The starting design is a nanobody of 119 residues that has no well-defined place on its target, the chromosome partitioning protein ParA from Gammaproteobacteria (the sequence may be just one domain of it). Every structure and outcome here comes from prediction rather than measurement, and real binding may differ.

Starting design: QVQLQESGGGLVQPGGSLRLSCAASGFTFGVAIESWVRQAPGEGREWVSTIVVSSDSTYYADSVKGRFTIARDNVKNTLYLLMDSLKSDDTAVYYCARFVRRRGREIYWGQGTQVTVSS

Target: MPEQQLRAQLEALQQTLDDPEFDLSAEERRSLEELANNLEARLLVSEANEESVADPSLADGINLLVEDFAERYPTLSATLRNVVQTLSNMGI

The two are predicted to dock like this:
Amino acid sequence: MPEQQLRAQLEALQQTLDDPEFDLSAEERRSLEELANNLEARLLVSEANEESVADPSLADGINLLVEDFAERYPTLSATLRNVVQTLSNMGI
Amino acid sequence: QVQLQESGGGLVQPGGSLRLSCAASGFTFGVAIESWVRQAPGEGREWVSTIVVSSDSTYYADSVKGRFTIARDNVKNTLYLLMDSLKSDDTAVYYCARFVRRRGREIYWGQGTQVTVSS
């Protein structure tokens, strides 16, 4: 179920933001927090409405983060890549 | 730490307008989104609208799109729901909710304000 997958991926991102092992710059932290907030909002929309509304800027922003973290935090980058795929599967 | 208080509900005729307010007090950090949720008599809670605090991006349930507007006043730390073109189906107790990111999702709820749309 794509909504369940996205919820699990959102929780993983939230745990990364709480994890002191990740040495994030202020800008990196802000970007990931904004992503987590937007994913939560999109889940509320998807769970409430019969039809999902595409938001191409969301996927574009995530892809930039995938590239930004690919070398330093490959597990985070992989999670972000999976988010893009899950959003695509949801028609977002 | 967070106390939410809704106001602005009342009795209004179909086609009328109301503005709901949700005042927040106390220290709050990690607030991700704020929402309005409503509950009609004998029914479950229905999500109405959400605003993303950092970006001011807004989202609406299909049932209220074009009629309701969610907004924030960051200076007053107050969330608003502007309701126009009200219908009898909008009759409900309206709650504000604040979603805080802490090891998953924590949700703080207000006490609710009654909106009644009746001729």

Residues are numbered sequentially along each chain, not by an antibody scheme. Each round edits the working design, the best binder so far.

## Round 1: Arg103

What happens on changing arginine 103 to serine in CDR3, the binder's third binding loop? With the pose uncertain, Arg103 has no known partner.

The variant is about level by the score, so the working design stays as it is. Removing this long, positive side chain leaves the placement unresolved.

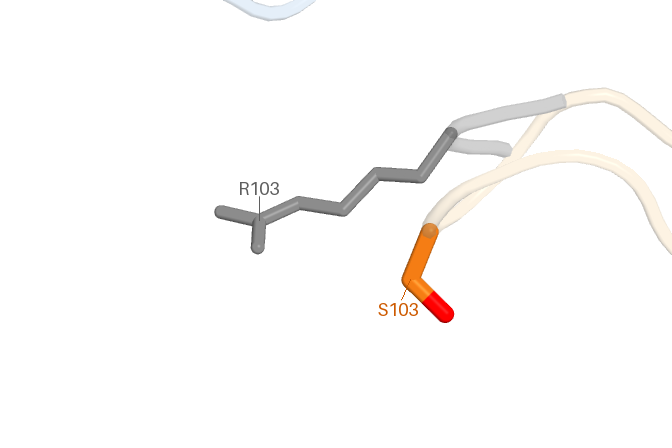
Arginine 103 to serine, with the old binder laid onto the new pose; old side chains are gray, new ones orange and target residues blue, though none is near enough to draw here. Only one of the repeated predictions is pictured each time, with dashes for its possible hydrogen bonds; some don't hold up in repeat predictions, and the text doesn't count them.

## Round 2: Tyr59 and Arg105

How does the binder fare with tyrosine 59 to valine in CDR2 and arginine 105 to lysine in CDR3? Neither old residue has a contact that can be trusted.

The pair is expected to hurt and is dropped. An aromatic ring and a guanidinium group disappear together, and no reliable structure shows which matters.

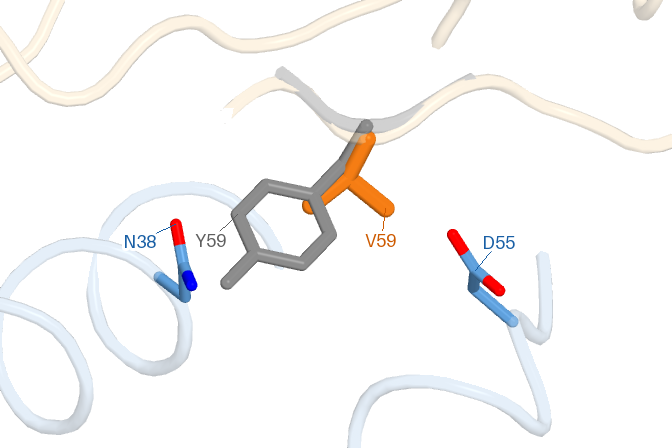
Tyrosine 59 to valine near target Asn38 and Asp55, with the old binder laid onto the new pose.

## Round 3: Arg101

What does arginine 101 to lysine do, at a CDR3 position whose partners are undetermined?

By the model, this binder is less likely to bind, and Arg101 stays. The pose is still unclear, but since the charge is unchanged, arginine's reach or richer hydrogen bonding may be what counts.

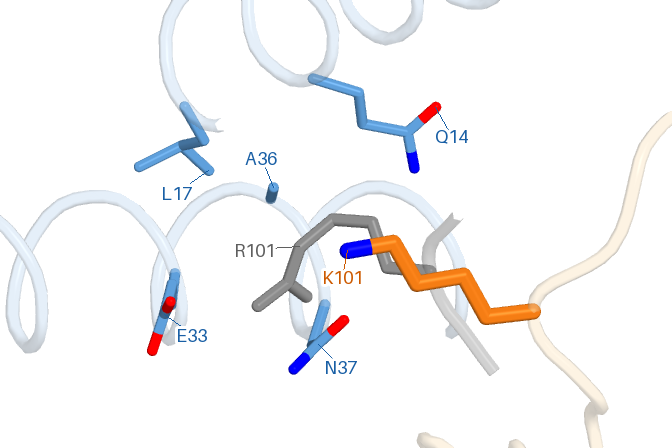
Arginine 101 to lysine, with target Gln14, Leu17, Glu33, Ala36 and Asn37.

## Round 4: Ile33

The binder's Ile33, in CDR1, has no established contacts either. What comes of isoleucine 33 to threonine?

The result is inferior by the score and is set aside. Threonine is smaller and more polar, so lost hydrophobic surface is a possible cause, though no dependable contacts confirm it.

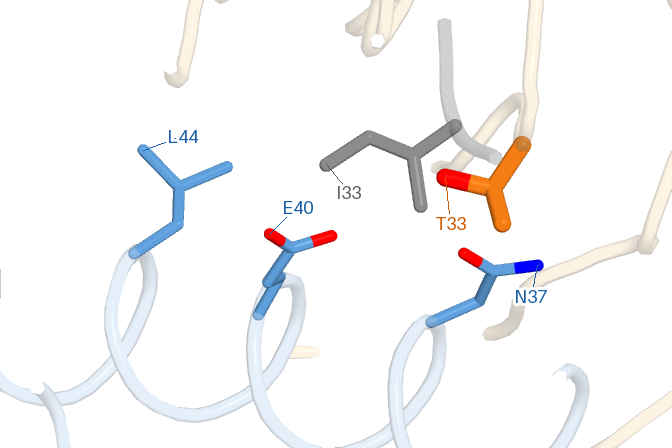
Isoleucine 33 to threonine, with target Asn37, Glu40 and Leu44.

## Round 5: Ser55, Arg101 and Gly104

What if serine 55 to tyrosine in CDR2 joins arginine 101 to lysine and glycine 104 to proline in CDR3, all at positions without known partners?

Together they are expected to hurt, and none is kept. The binder remains unplaced. Lysine was already unfavorable alone, while the effects of the bulky ring and the rigid proline cannot be separated.

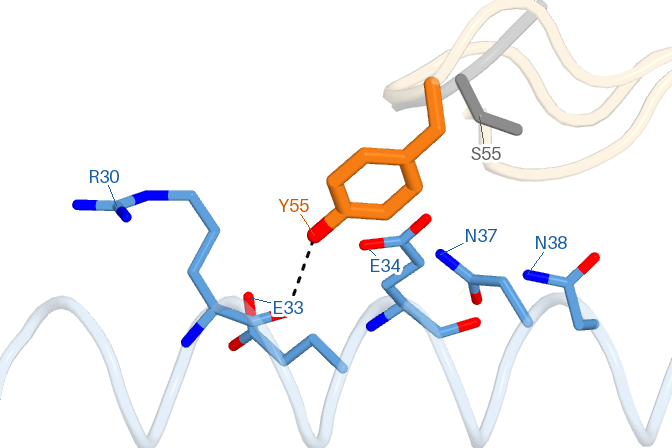
Serine 55 to tyrosine, with target Arg30, Glu33, Glu34, Asn37 and Asn38.

## Round 6: Ser54 and Ser55

How does CDR2 take serine 54 to tyrosine and serine 55 to arginine? What these serines touch is unknown.

The model makes the variant less likely to bind, so both serines remain. The loop gains bulk and positive charge, but the pose is too uncertain to explain the result.

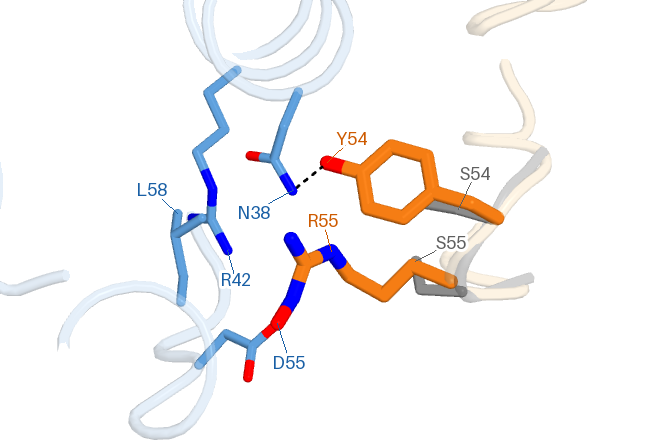
Serine 54 to tyrosine and serine 55 to arginine near target Asn38, Arg42, Asp55 and Leu58, with the old binder laid onto the new pose.

## Round 7: Thr50 and Val52

What about threonine 50 to methionine and valine 52 to glutamine, also in CDR2 and also without assigned contacts?

By the score this pair is inferior, and the starting design stands. Both edits trade short, branched side chains for longer, flexible ones, with no settled interface to show why that matters.

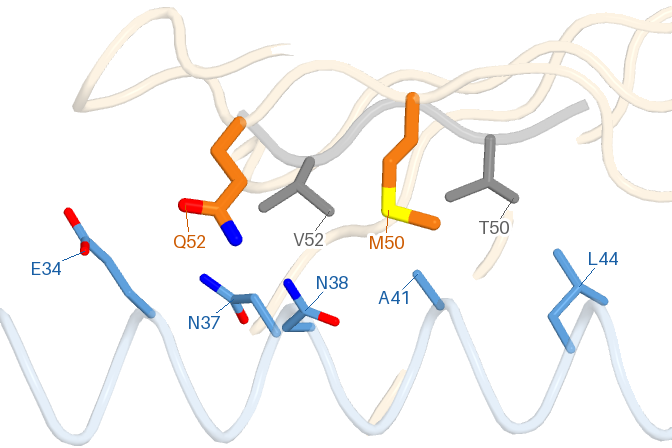
Threonine 50 to methionine and valine 52 to glutamine, with target Glu34, Asn37, Asn38, Ala41 and Leu44.

## Round 8: Ser57 and Phe99

What follows from serine 57 to aspartate in CDR2 and phenylalanine 99 to leucine in CDR3? Neither old residue can be placed against the target.

These edits are expected to help, and both enter the working design, which now takes a definite pose. Leu99 rests against Glu40 on a target helix, while Asp57 grazes target Asn38. Leucine may fit where the larger ring did not, but either edit could be responsible.

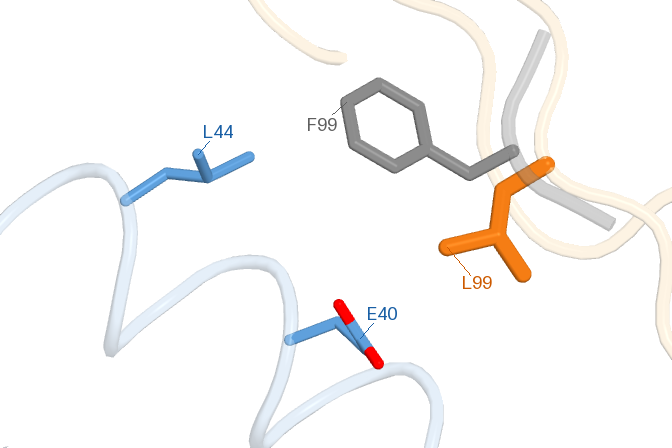
Phenylalanine 99 to leucine, with target Glu40 and Leu44.

## Round 9: Gly104

The binder's Gly104 makes a backbone hydrogen bond to target Asp18. What does glycine 104 to asparagine do?

It leaves the design far less likely to bind, by the model, and is rejected. The defined pose is lost. Glycine allows backbone shapes that other residues adopt less easily, and CDR3 may need one to reach Asp18.

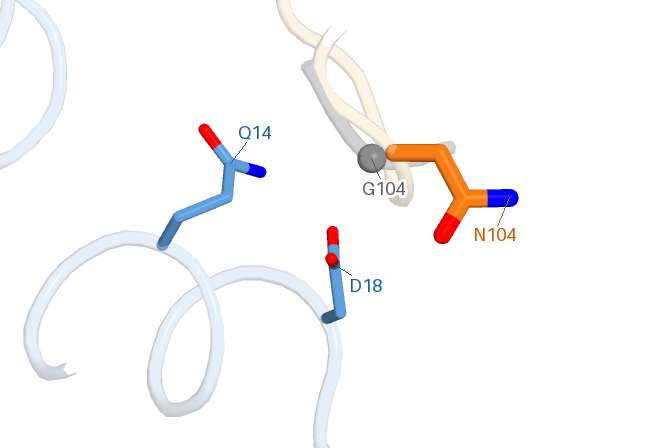
Glycine 104 to asparagine, laid onto the earlier design's pose beside target Gln14 and Asp18.

## Round 10: Leu99

The binder's Leu99 lies against the target's acidic Glu40. How does leucine 99 to arginine fare?

It is expected to hurt, so leucine stays. Arg99 keeps the packing and adds a salt bridge to Glu40. However, binder Arg101 loses hydrogen bonds to target Gln14 and Asn37 and its contact with Ala36, pairing with Glu33 instead. Binder Asp57 also comes near the like-charged target Glu34. The new salt bridges probably do not repay this disturbance.

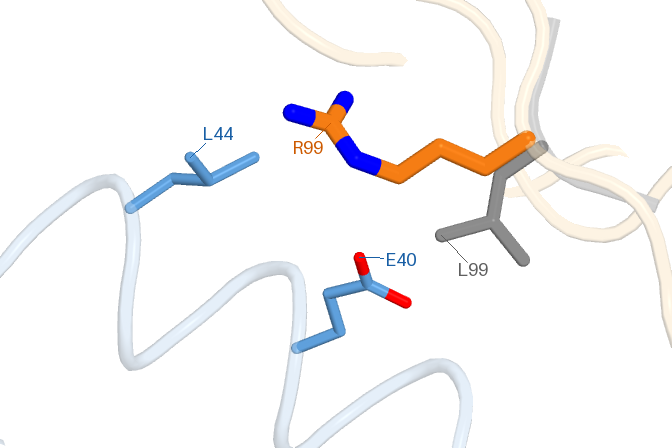
Leucine 99 to arginine, with target Glu40 and Leu44.

## Round 11: Ala32 and Arg105

What is the effect of alanine 32 to tyrosine in CDR1 with arginine 105 to histidine? Ala32 brushes target Asn37. Arg105 leans on target Gln14 and forms a salt bridge with Glu40, though it sits near the positive Arg7.

The variant is far inferior by the score and is discarded. It no longer docks reliably. Shorter, mostly neutral histidine would probably give up the salt bridge, and tyrosine may crowd the helix, but neither is tested alone.

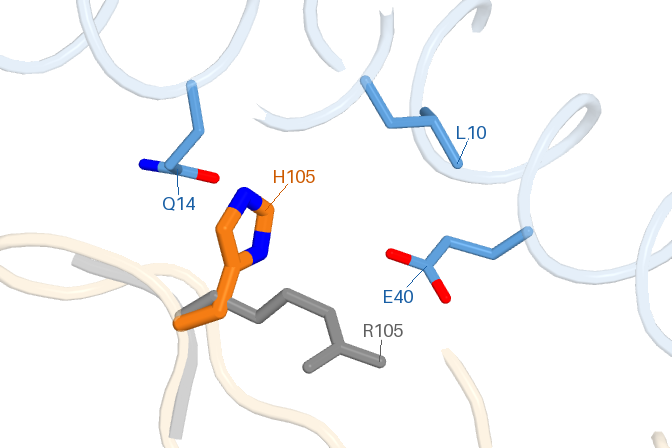
Arginine 105 to histidine, laid onto the earlier design's pose beside target Leu10, Gln14 and Glu40.

## Round 12: Tyr59

The binder's Tyr59 covers target Ala41 and Val45. What happens with tyrosine 59 to valine on its own?

This edit is expected to hurt badly, and tyrosine is retained. The placement becomes uncertain, suggesting that valine is too short to cover this hydrophobic patch as the ring does.

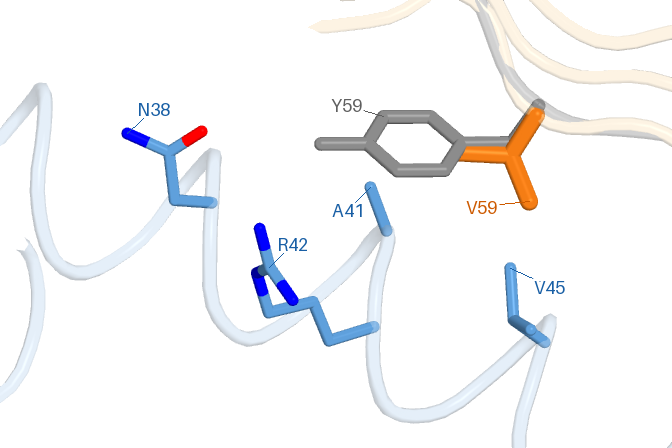
Tyrosine 59 to valine, laid onto the earlier design's pose beside target Asn38, Ala41, Arg42 and Val45.

## Round 13: Ala32, Thr50 and Arg105

How do alanine 32 to tyrosine, threonine 50 to glutamate and arginine 105 to leucine combine? Ala32 skims target Asn37, Thr50 sits against target Leu44, and Arg105 engages target Gln14 and Glu40.

Binding becomes much less likely, by the model, and the working design is unchanged. No clear pose survives. Leucine cannot form a salt bridge, and glutamate would put a charge beside hydrophobic Leu44, though any of the three edits could contribute.

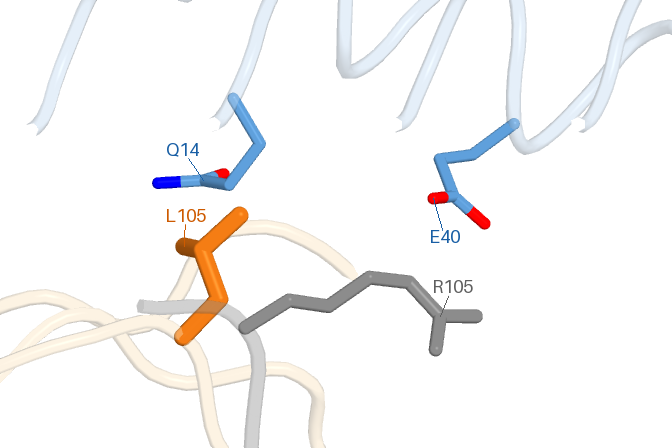
Arginine 105 to leucine, laid onto the earlier design's pose beside target Gln14 and Glu40.

## Round 14: Ile33

The binder's Ile33 makes only light contact with target Asn37, Glu40 and Leu44. What does isoleucine 33 to phenylalanine bring?

By the score it is far inferior, and it is not kept. The predicted interface is no longer dependable. Light contact need not mean spare room, and the rigid ring may simply be too large.

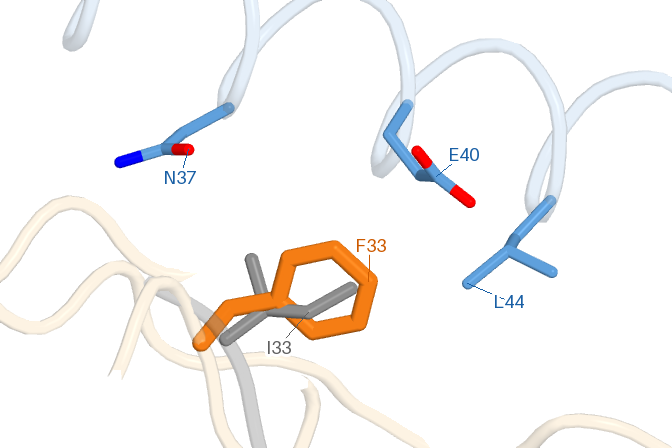
Isoleucine 33 to phenylalanine, with target Asn37, Glu40 and Leu44.

## Round 15: Arg103 and Arg105

What results from arginine 103 to proline with arginine 105 to tyrosine? Arg103 just reaches target Asp18, while Arg105 contacts target Gln14 and pairs with Glu40.

The pair is expected to hurt greatly, so both arginines stay. The binder loses its defined position. As with histidine and leucine at 105, a missing salt bridge is a plausible cause, but proline may also distort the loop.

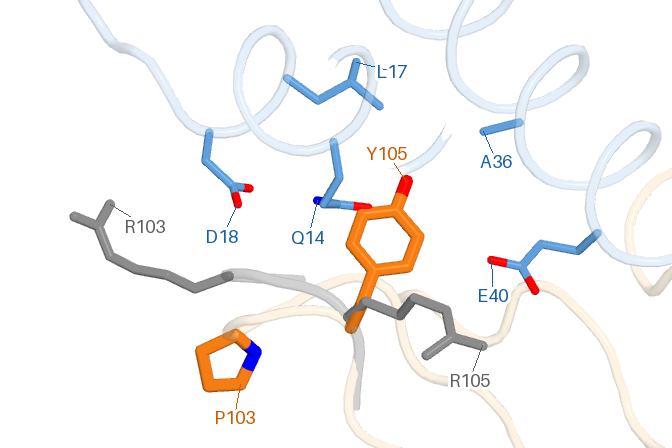
Arginine 103 to proline and arginine 105 to tyrosine, laid onto the earlier design's pose beside target Gln14, Leu17, Asp18, Ala36 and Glu40.

## Round 16: Leu99

With the binder's Leu99 still resting on target Glu40, what does leucine 99 to valine do?

The variant is more likely to bind, by the model, and becomes the working design. Val99 touches Glu40 only lightly, and binder Arg105 is no longer close to target Arg7. Relief of that repulsion may account for the gain.

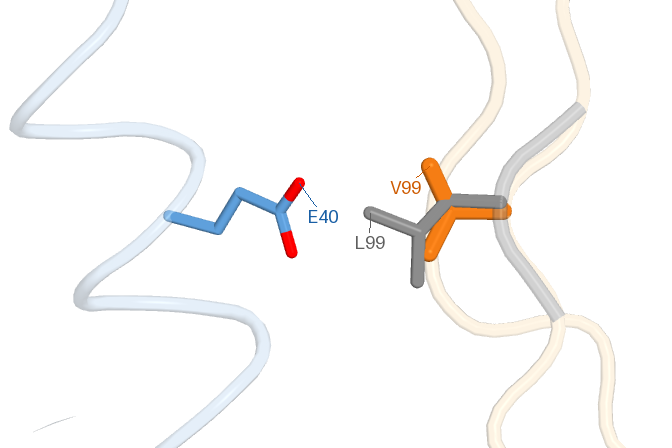
Leucine 99 to valine, with target Glu40.

## Round 17: Ile33, Val99 and Glu106

What happens with isoleucine 33 to leucine, valine 99 to leucine and glutamate 106 to arginine? Ile33 now presses against target Asn37 and Glu40, Val99 grazes Glu40, and Glu106 in CDR3 has no consistent partner on the target.

The combination is superior by the score and is carried forward. Leu33 and Leu99 both lie against Glu40, Arg106 makes no lasting target contact, and binder Arg105 is near target Arg7 again. Because valine outranked leucine at 99 as a lone edit, the gain probably involves Leu33, Arg106 or their interplay with Leu99. The contacts do not settle which.

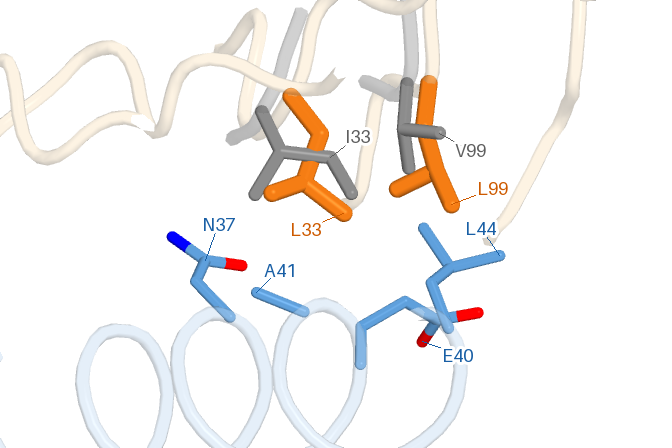
Isoleucine 33 to leucine and valine 99 to leucine, with target Asn37, Glu40, Ala41 and Leu44.

## What the predictions favor

The design from round 17 is the best overall, far superior to the start by the score and with a confidently predicted interface. It differs from the start in Leu33, Asp57, Leu99 and Arg106.

Final design: QVQLQESGGGLVQPGGSLRLSCAASGFTFGVALESWVRQAPGEGREWVSTIVVSSDDTYYADSVKGRFTIARDNVKNTLYLLMDSLKSDDTAVYYCARLVRRRGRRIYWGQGTQVTVSS

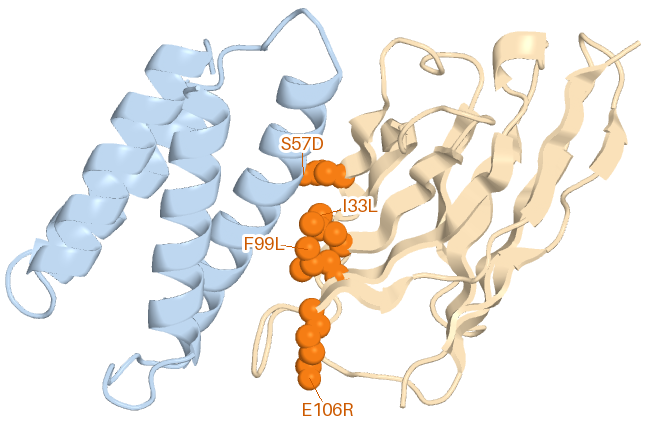
The whole final complex, with the target pale blue, the binder pale orange and the side chains that differ from the start as orange spheres.

The predictions favor CDR3 arginines facing the target's acidic and polar helical surface. Binder Arg101 and Arg105 form salt bridges with target Glu40, as binder Arg102 does with target Glu33. Arg101 also hydrogen bonds to target Gln14 and Asn37, and the binder's flexible Gly104 meets target Asp18 through a backbone hydrogen bond. Binder positions 33 and 99 do best with medium aliphatic side chains against Glu40.

The target's hydrophobic stretch calls for aromatic and uncharged partners. Binder Tyr59 covers target Ala41 and Val45, binder Thr50 meets target Leu44, and framework Trp47 spans target Leu44, Val45 and Ala48. Framework Tyr60 and Asp62 add hydrogen bonds to the target's loop residue Asn49, though no edit tests these framework residues or Arg102.

Single edits in the binder argue against lysine at 101, asparagine at 104, valine at 59, threonine or phenylalanine at 33, and arginine at 99, despite its salt bridge. Replacing Arg105 or Thr50 also looks unfavorable, although that evidence comes only from combined edits.